Redesigning an antibody Fv against a bacterial ferredoxin

The target is a bacterial ferredoxin: MSEEVQAKKIVVDQDICIGCGGCVSVAPDYFELNDEGKSVVIKEYNESDQKLIEEAITACPVQAISLE

The starting Fv, with its heavy chain (HC) and light chain (LC) each numbered sequentially, is: VH: QVQLVQSGAEVKKPGSSVKVSCKASGGIFSKFLIGWVRQAPGQGLEWVGSVFALNGFANYARKFQGRVTITADKSSNIAYMELTSLRFEDTAVYYCARLMENDYGGGRPSRSGAFDVWGQGTTVTVSS VL: QSALTQPPSASGSPGQSVTISCTGTYNNIGKLNLVSWYQQHAGKVPKLMIFEVSKRPSGVPDRFSGSKSGNTASLTVSGLQAEDEADYYCSSLVSGKSTWVFGGGTKLTVL

Computed backbone of the complex, before any changes:
């Protein structure tokens, strides 16, 4: 049985994130601010939303978000 | 091509407030994170706080928490820093600066964490 | 006292190399690779010289270089020139704190 590879995952680096809310403004279905004011991912990546997620990534002024 | 132009010098009494402006030209202001850094006479650079122009979210150095408010007005491309309850030790040059944008092509953006465009500075003198 | 420790002064003769240190903690230097260096000539605004530990913005000569080992970042100015006489500040984003800190500054004198 072949094992599936290439599952993409949205990652927010909690050490770099400054809680600016740019990603939440762009993609509120995917991101929210937690109780510490940091962005967290609340929805698994869907490839149909690739453009939206790339906009959220580029909206982050400290570049804390990646698609891995 | 991005420029930051600040408001003029201010002389203030202890206990009053000052509001310094920082007007951006060039680039897309809503993408800017504007930091505020001060420098007392003969002293080093000290980070005061920052604001993300897209949504007005601000962070402050603990030292200034409760006395500083940093805002951004997207309609005018102006960021503001207001410092209240002024003390003699607040005498300084106050700079605004923009967090470096990532201009890299392809792949993931590089993480810069640095301020590449600086305003000319605004001297605030607190004197009785 | 500054969150990042720099020597208050450094000096060198034209053509020599000078290294300025910037020591912090794991959370403000060691963990992340987001150290930057600023040059400030007397009466002028700061200028970004190094970002992301070792990268140079366009227009900064390659005789300016940066590195980091553990909790200490370093700026090296090689081929020292009179125009390099200035104050130098390190800075970093503090891991997990959403804040920046600066070093106390180093006055570089060209002899």
């Amino acid at each position: 049985m072949s094992e599936e590879v290439q599952a993409k995952k949205i990652v927010v680096d909690q050490d770099i994130c400054i809680g600016c809310g740019g990603c939440v403004s762009v993609a509120p279905d995917y991101f929210e601010l937690n109780d510490e004011g940091k962005s967290v991912v609340i929805k698994e990546y869907n490839e149909s939303d690739q453009k939206l997620i790339e906009e959220a990534i580029t909206a982050c002024p400290v570049q804390a978000i990646s698609l891995e | 091509q991005v420029q930051l132009v600040q408001s003029g010098a201010e002389v203030k009494k202890p206990g009053s407030s000052v509001k310094v402006s920082c007007k951006a030209s060039g680039g897309i202001f809503s993408k800017f994170l504007i930091g505020w850094v001060r420098q007392a006479p003969g002293q080093g650079l000290e980070w005061v706080g920052s604001v993300f122009a897209l949504n007005g979210f601000a962070n402050y150095a603990r030292k200034f928490q409760g006395r500083v408010t940093i805002t951004a007005d997207k309609s005018s491309n102006i960021a503001y820093m207001e410092l209240t309850s002024l003390r003699f030790e607040d005498t300084a040059v106050y700079y605004c600066a923009r967090l470096m944008e990532n201009d890299y092509g392809g792949g993931r953006p590089s993480r810069s964490g640095a301020f590449d465009v600086w305003g000319q500075g605004t001297t605030v003198t607190v004197s009785s | 006292q500054s969150a990042l420790t720099q020597p208050p002064s450094a000096s060198g003769s034209p053509g020599q190399s000078v290294t300025i240190s910037c020591t912090g903690t794991y959370n403000n230097i060691g963990k992340l690779n987001l150290v930057s260096w600023y040059q400030q000539h007397a009466g002028k605004v700061p200028k970004l010289m190094i970002f992301e530990v070792s990268k140079r913005p366009s227009g900064v000569p390659d005789r300016f270089s940066g590195s980091k080992s553990g909790n200490t970042a370093s700026l090296t100015v090689s081929g020292l020139q009179a125009e390099d006489e200035a104050d130098y500040y390190c800075s970093s984003l503090v891991s997990g704190k959403s804040t920046w800190v600066f070093g106390g500054g180093t006055k570089l004198t060209v002899l």

All structures and binding effects described here are computed, and none has been measured.

The first step puts isoleucine in place of HC Asn55, in CDR-H2. The starting design has no reliable pose, so the asparagine has no known partner. The modelled interaction gets weaker. The variant cannot be placed reliably either, leaving no contacts to explain the result, and the starting design remains the baseline.

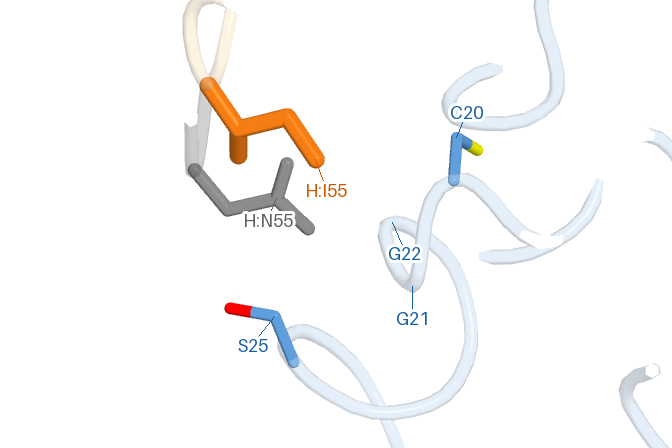
Isoleucine in place of HC Asn55 near target Cys20, Gly21 and Gly22, with the old side chain gray, the new one orange and target residues blue. Here and below, any dashes link polar atoms that lie close in one sampled model; a bond that most other predictions lack is treated as absent in the text.

Step two combines leucine in place of HC Lys31 in CDR-H1 with arginine in place of HC Glu101 and tyrosine in place of HC Arg108 in CDR-H3. None of the old residues has assignable contacts. Predicted affinity increases, and this becomes the baseline. A credible pose now emerges: HC Leu31 rests against target Ala59, HC Arg101 hydrogen-bonds to the backbone of target Thr58, and HC Tyr108 lies against target Leu67. Added nonpolar contact and a new hydrogen bond could both help, but this step cannot separate them.

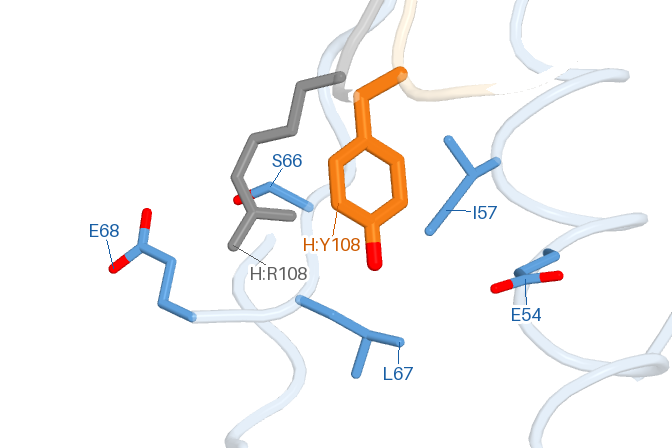
Tyrosine in place of HC Arg108, with target Ile57, Ser66 and Leu67.

Step three tries alanine in place of LC Ser95, a CDR-L3 residue that only grazes target Asp15. The substitution is predicted to be neutral and is not kept. Alanine sits against that aspartate, and the backbone of LC Gly96 gains a hydrogen bond to target Lys38. The serine hydroxyl apparently contributes little in this setting.

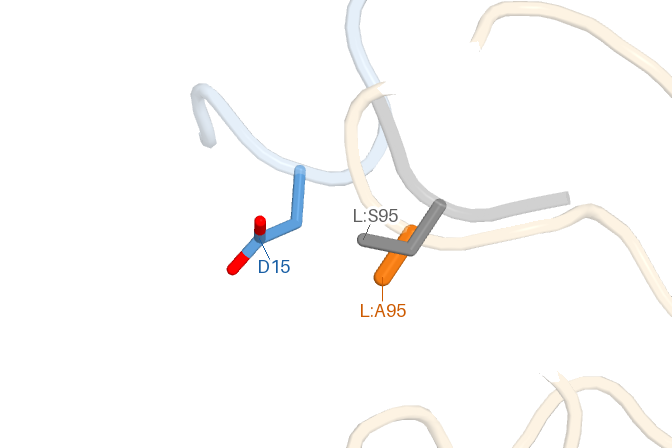
Alanine in place of LC Ser95, beside target Asp15.

Next comes tyrosine in place of HC Phe57, whose ring in CDR-H2 covers target Gly19 and Cys20. Predicted affinity is about unchanged, so phenylalanine stays. Tyrosine preserves the packing and hydrogen-bonds to the backbone of target Ile18, while HC Leu99 reaches target Pro61 and LC Trp100 reaches target Val62. The new bond may merely repay the cost of taking its partners out of water.

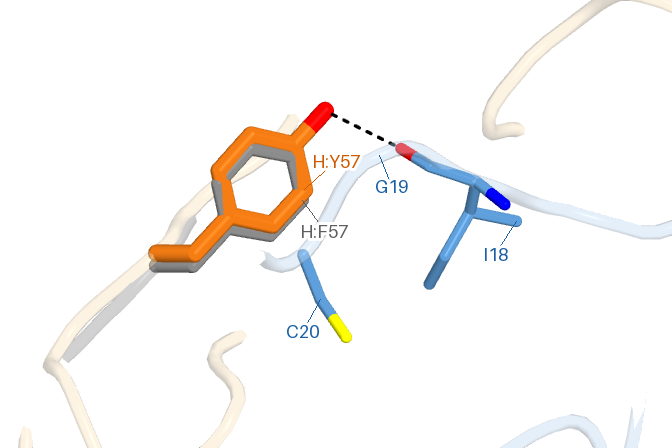
Tyrosine in place of HC Phe57, with target Ile18, Gly19 and Cys20.

Step five restores glutamate in place of HC Arg101, which bonds to the backbone of target Thr58. The variant underperforms in silico and is dropped. Glutamate finds no lasting partner, although LC Leu93 now meets target Ile16 and LC Ser95 bonds to target Asp15. A carboxylate cannot donate a hydrogen bond to a backbone carbonyl, and its charge probably suits this acidic target poorly. The reversion suggests that arginine supplies at least part of the gain in step two.

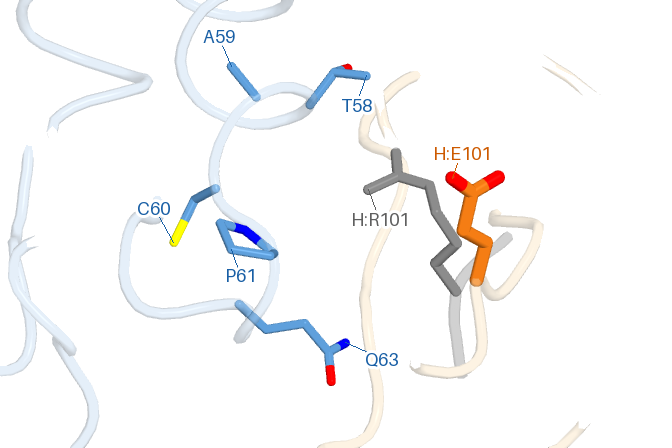
Glutamate in place of HC Arg101, near target Thr58, Ala59 and Pro61.

Step six places isoleucine in place of HC Pro109, a CDR-H3 residue just brushing target Gln63. The design is predicted to bind more weakly, and the baseline stands. The variant has no dependable pose. So light a contact hardly explains this, but proline restricts the backbone and may help hold the long loop in shape.

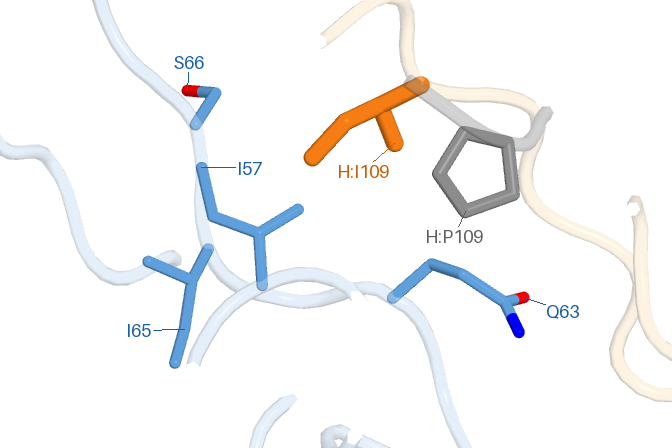
Isoleucine in place of HC Pro109, laid onto the earlier pose near target Ile57, Gln63 and Ile65.

Step seven uses isoleucine in place of LC Leu32, which lies in CDR-L1 against target Asp15 and Ile16. This variant outperforms the baseline in silico and replaces it. Isoleucine itself packs only against the aspartate, but LC Ser95 now hydrogen-bonds to the backbone of that residue, and HC Leu99 settles on target Pro61. Branching closer to the main chain may subtly reseat the surrounding loops, making the benefit indirect.

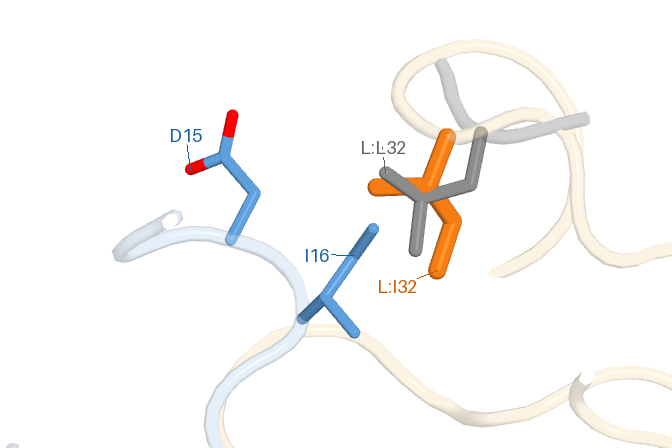
Isoleucine in place of LC Leu32, with target Asp15 and Ile16.

Step eight returns to alanine in place of LC Ser95, with the serine now bonded to the backbone of target Asp15. The substitution is predicted to be deleterious, and serine stays. Alanine scarcely reaches the aspartate and HC Leu99 leaves target Pro61, though LC Gly96 again bonds to target Lys38. The contrast with step three suggests that the hydroxyl matters once it has a partner: a substitution's effect depends on its background.

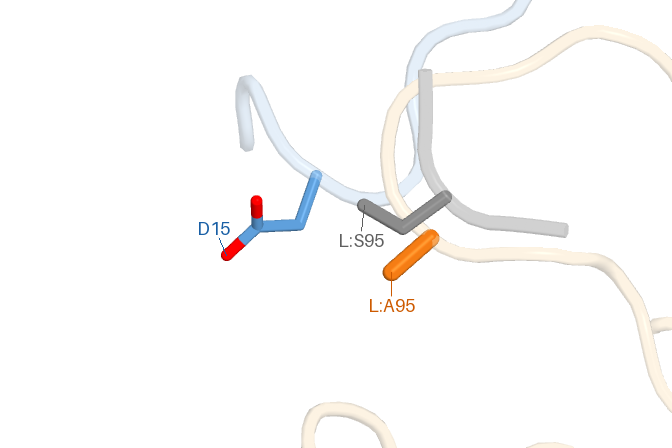
Alanine in place of LC Ser95, next to target Asp15.

In step nine, glutamine goes in place of HC Phe57, the ring over target Gly19 and Cys20. Predicted affinity decreases sharply, and the variant is set aside. Glutamine retains only the cysteine contact, and LC Ser95 loses its bond to target Asp15. HC Phe52 gains packing on target Gly22 and HC Asn55 bonds to the backbone of target Gly21, without making up the difference. Glycine leaves the main chain exposed, and a flat ring probably covers it better than a flexible amide does.

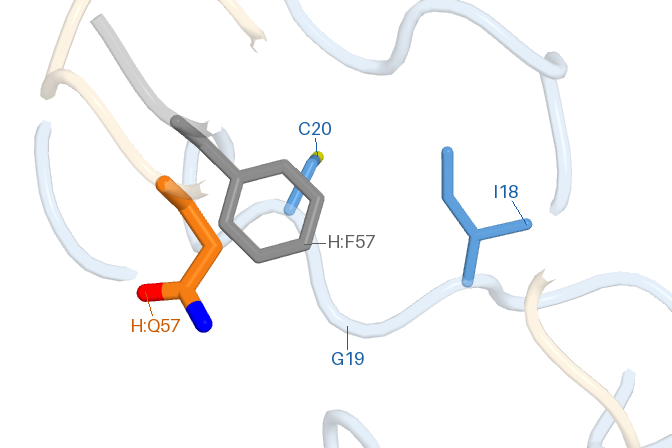
Glutamine in place of HC Phe57, with target Ile18, Gly19 and Cys20.

Step ten revisits tyrosine in place of HC Phe57, still resting on target Gly19 and Cys20. The modelled interaction is about as strong as before, and the baseline holds. Tyrosine again keeps the packing and bonds to the backbone of target Ile18, while HC Arg111 loses contact with target Ile16. Taken together, the variants at this position suggest that the ring matters and the hydroxyl is optional.

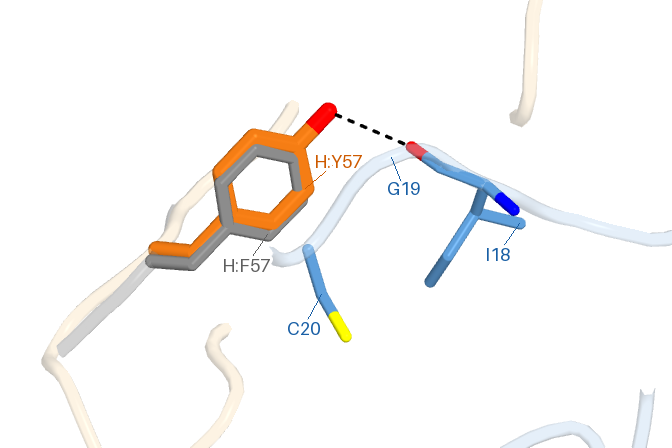
Tyrosine in place of HC Phe57, alongside target Ile18, Gly19 and Cys20.

Step eleven alters CDR-H3, with tryptophan in place of HC Met100, tyrosine in place of HC Arg101 and tryptophan in place of HC Arg111. The methionine skims target Gln63, and HC Arg101 bonds to the backbone of target Thr58. HC Arg111 forms a salt bridge with target Asp13, packs against target Ile16 and Gln63, and bonds to the latter's backbone. The modelled interaction gets much weaker, and the set is discarded. No trustworthy pose remains. Lost positive charge and added bulk are both plausible causes.

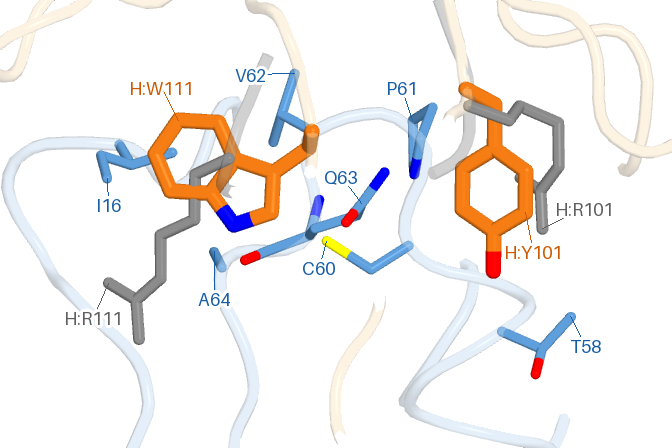
Tryptophan in place of HC Arg111 and tyrosine in place of HC Arg101, with target Ile16, Thr58 and Gln63.

Step twelve has aspartate in place of HC Phe52, threonine in place of HC Leu54 and tyrosine in place of HC Ser112. The phenylalanine packs against target Cys20 and Pro61, the leucine lightly meets target Gly22 and Ala59, and the serine grazes target Gln63. This design is predicted to bind far more weakly and is not adopted. Its pose is uncertain. Putting a charge against a nonpolar patch is likely to be costly, though the other substitutions may share the blame.

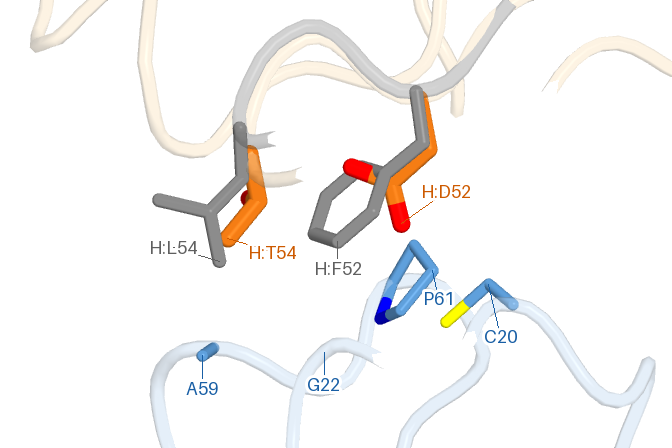
Aspartate in place of HC Phe52 and threonine in place of HC Leu54, laid onto the earlier pose by target Cys20, Gly22 and Pro61.

Step thirteen tests only leucine in place of HC Arg111, the residue linking target Asp13, Ile16 and Gln63. The substitution is predicted to be strongly deleterious, so arginine stays. The model no longer finds a convincing pose. Leucine offers nonpolar surface but lacks arginine's reach, charge and hydrogen-bond donors, a combination that appears to anchor CDR-H3.

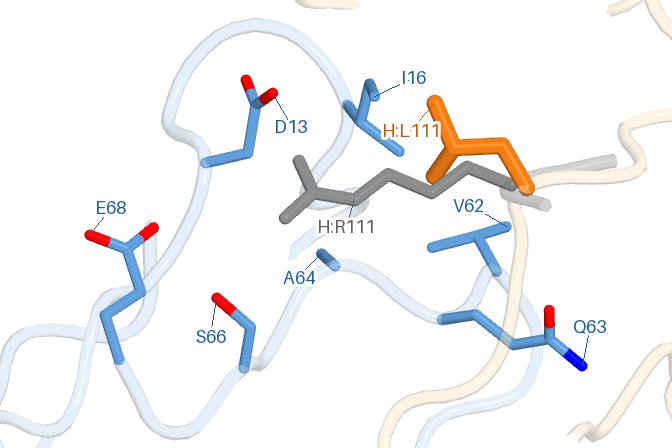
Leucine in place of HC Arg111, with target Asp13, Ile16 and Gln63.

Step fourteen introduces alanine in place of LC Ser98, a CDR-L3 residue that packs against target Ile18 and hydrogen-bonds to its backbone. Predicted affinity increases markedly, giving a new baseline. Alanine keeps the packing and gives up the bond. A plain methyl group may suit the nonpolar isoleucine better than a hydroxyl that must shed water, although the contacts alone do not account for so large a gain.

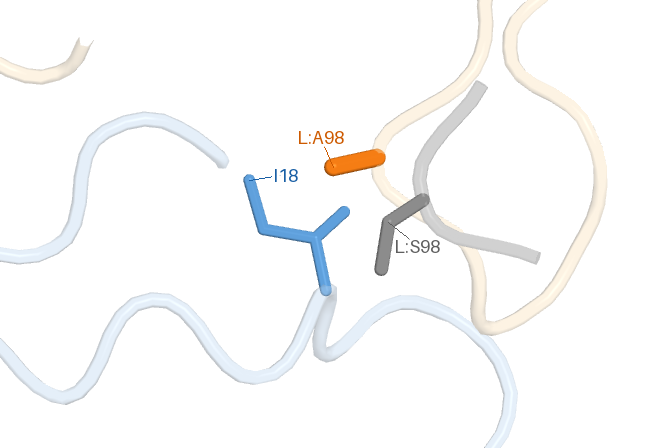
Alanine in place of LC Ser98, beside target Ile18.

Step fifteen tries glutamine in place of HC Arg101, still bonded to the backbone of target Thr58. The modelled interaction gets weaker, and arginine is retained. Glutamine makes no persistent contact, even though it can donate hydrogen bonds. Since both glutamine and glutamate fall short, removing the negative charge seems insufficient: the position probably needs arginine's length, its positive charge or both.

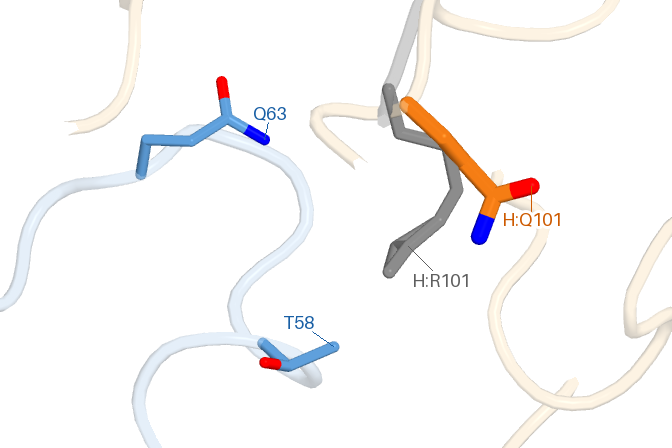
Glutamine in place of HC Arg101, near target Thr58 and Gln63.

Step sixteen brings isoleucine in place of HC Phe52, serine in place of HC Arg111 and valine in place of LC Leu34. The phenylalanine covers target Cys20 and Pro61, the arginine engages target Asp13, Ile16 and Gln63, and the leucine brushes target Ile16. The variant underperforms badly in silico, leaving the baseline intact. Isoleucine and valine keep their predecessors' contacts. Serine touches target Ile16 and bonds to the backbone of target Val62, but the salt bridge is gone. HC Leu31 shifts from target Ala59 to Thr58, and HC Leu99 from target Pro61 to Val62. Step thirteen makes the missing arginine the leading suspect.

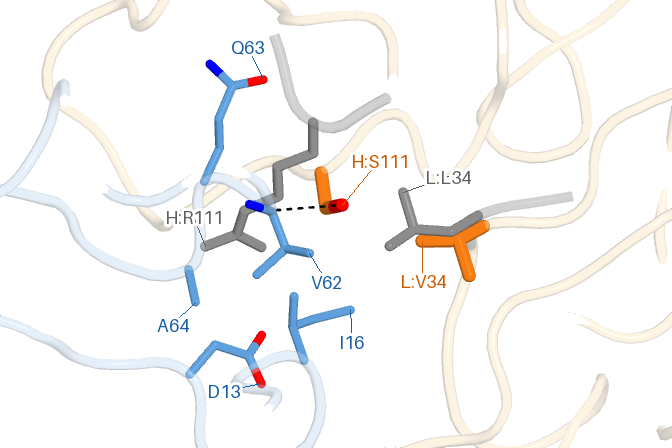
Serine in place of HC Arg111 and valine in place of LC Leu34, with target Asp13, Ile16 and Val62.

Step seventeen joins phenylalanine in place of HC Leu54, serine in place of HC Gly105 and leucine in place of LC Ile32. The old leucine rests on target Gly22, the glycine has no stable contact, and the isoleucine now meets both target Asp15 and Ile16. Predicted affinity decreases steeply, and none of these is kept. The new ring spreads across target Gly22, Ser25 and Val26, while the other two positions have unchanged contacts. However, HC Leu31 leaves target Ala59 and HC Arg111 releases target Gln63. The ring may displace these contacts, but the changed glycine and the reversal of step seven could also contribute.

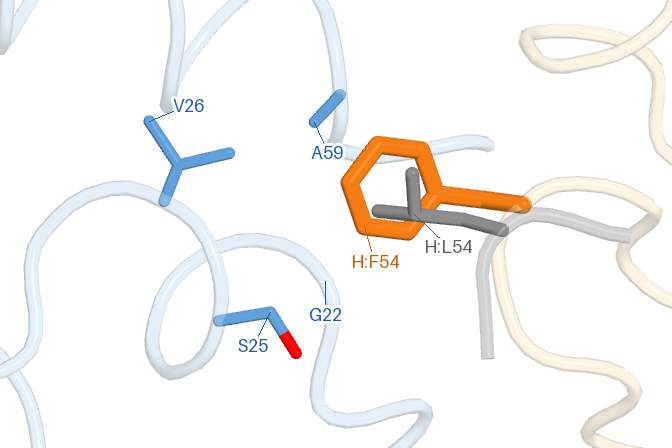
Phenylalanine in place of HC Leu54, with target Gly22, Ser25 and Val26.

Step eighteen combines isoleucine in place of HC Phe52, serine in place of HC Leu54 and histidine in place of LC Gly96. The HC residues cover target Cys20, Pro61 and Gly22, and the glycine shares a main-chain hydrogen bond with target Asp15. The design is predicted to bind much more weakly and is dropped. It has no reliable pose. Reduced CDR-H2 packing or crowding where the glycine approaches the target could be responsible.

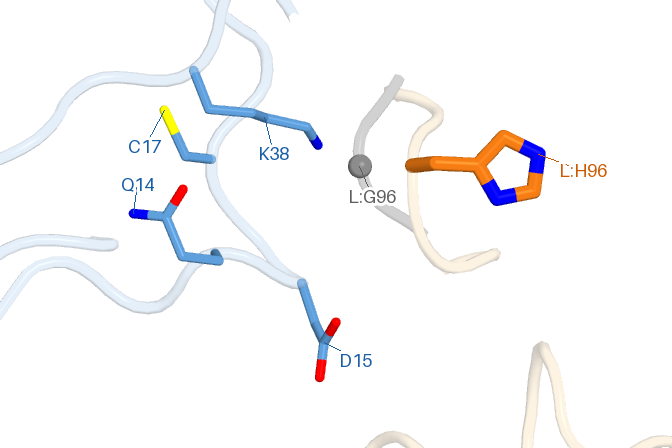
Histidine in place of LC Gly96, near target Gln14, Asp15 and Lys38.

The best design is the baseline from step fourteen, carrying HC Leu31, Arg101 and Tyr108 with LC Ile32 and Ala98. It has a confidently modelled interface and is predicted to bind far more tightly than the start.

Its sequence is: VH: QVQLVQSGAEVKKPGSSVKVSCKASGGIFSLFLIGWVRQAPGQGLEWVGSVFALNGFANYARKFQGRVTITADKSSNIAYMELTSLRFEDTAVYYCARLMRNDYGGGYPSRSGAFDVWGQGTTVTVSS VL: QSALTQPPSASGSPGQSVTISCTGTYNNIGKINLVSWYQQHAGKVPKLMIFEVSKRPSGVPDRFSGSKSGNTASLTVSGLQAEDEADYYCSSLVSGKATWVFGGGTKLTVL

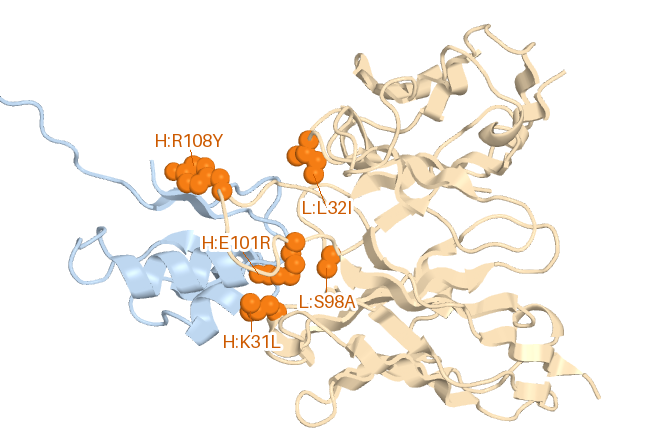
The final complex, with the target pale blue, the binder pale orange and side chains that differ from the start as orange spheres.

The predictions favor nonpolar cover over the target's Gly19 to Gly22 stretch, Ala59 and Pro61. This comes from HC Leu31, Leu33, Phe52, Leu54, Phe57 and Leu99, with HC Asn55 bonding to the backbone of target Cys20. HC position 57 is the best tested, and favors an aromatic ring. Arginine is preferred at HC 111, for target Asp13 and Gln63, and at HC 101, for the backbone of target Thr58.

On the LC, the predictions favor surrounding target Asp15 with a salt bridge from Lys31, packing from Ile32 and backbone-directed hydrogen bonds from Ser95 and Gly96. Target Ile18 suits the nonpolar LC Leu93 and small LC Ala98. They argue against replacing either arginine, HC Asn55 or HC Pro109 with the residues tried, and against a polar amide at HC 57. More tentatively, they disfavor polar residues at HC 52 and 54 and bulk at LC 96. An extra hydrogen bond or a wider contact is not in itself a predicted gain on this target.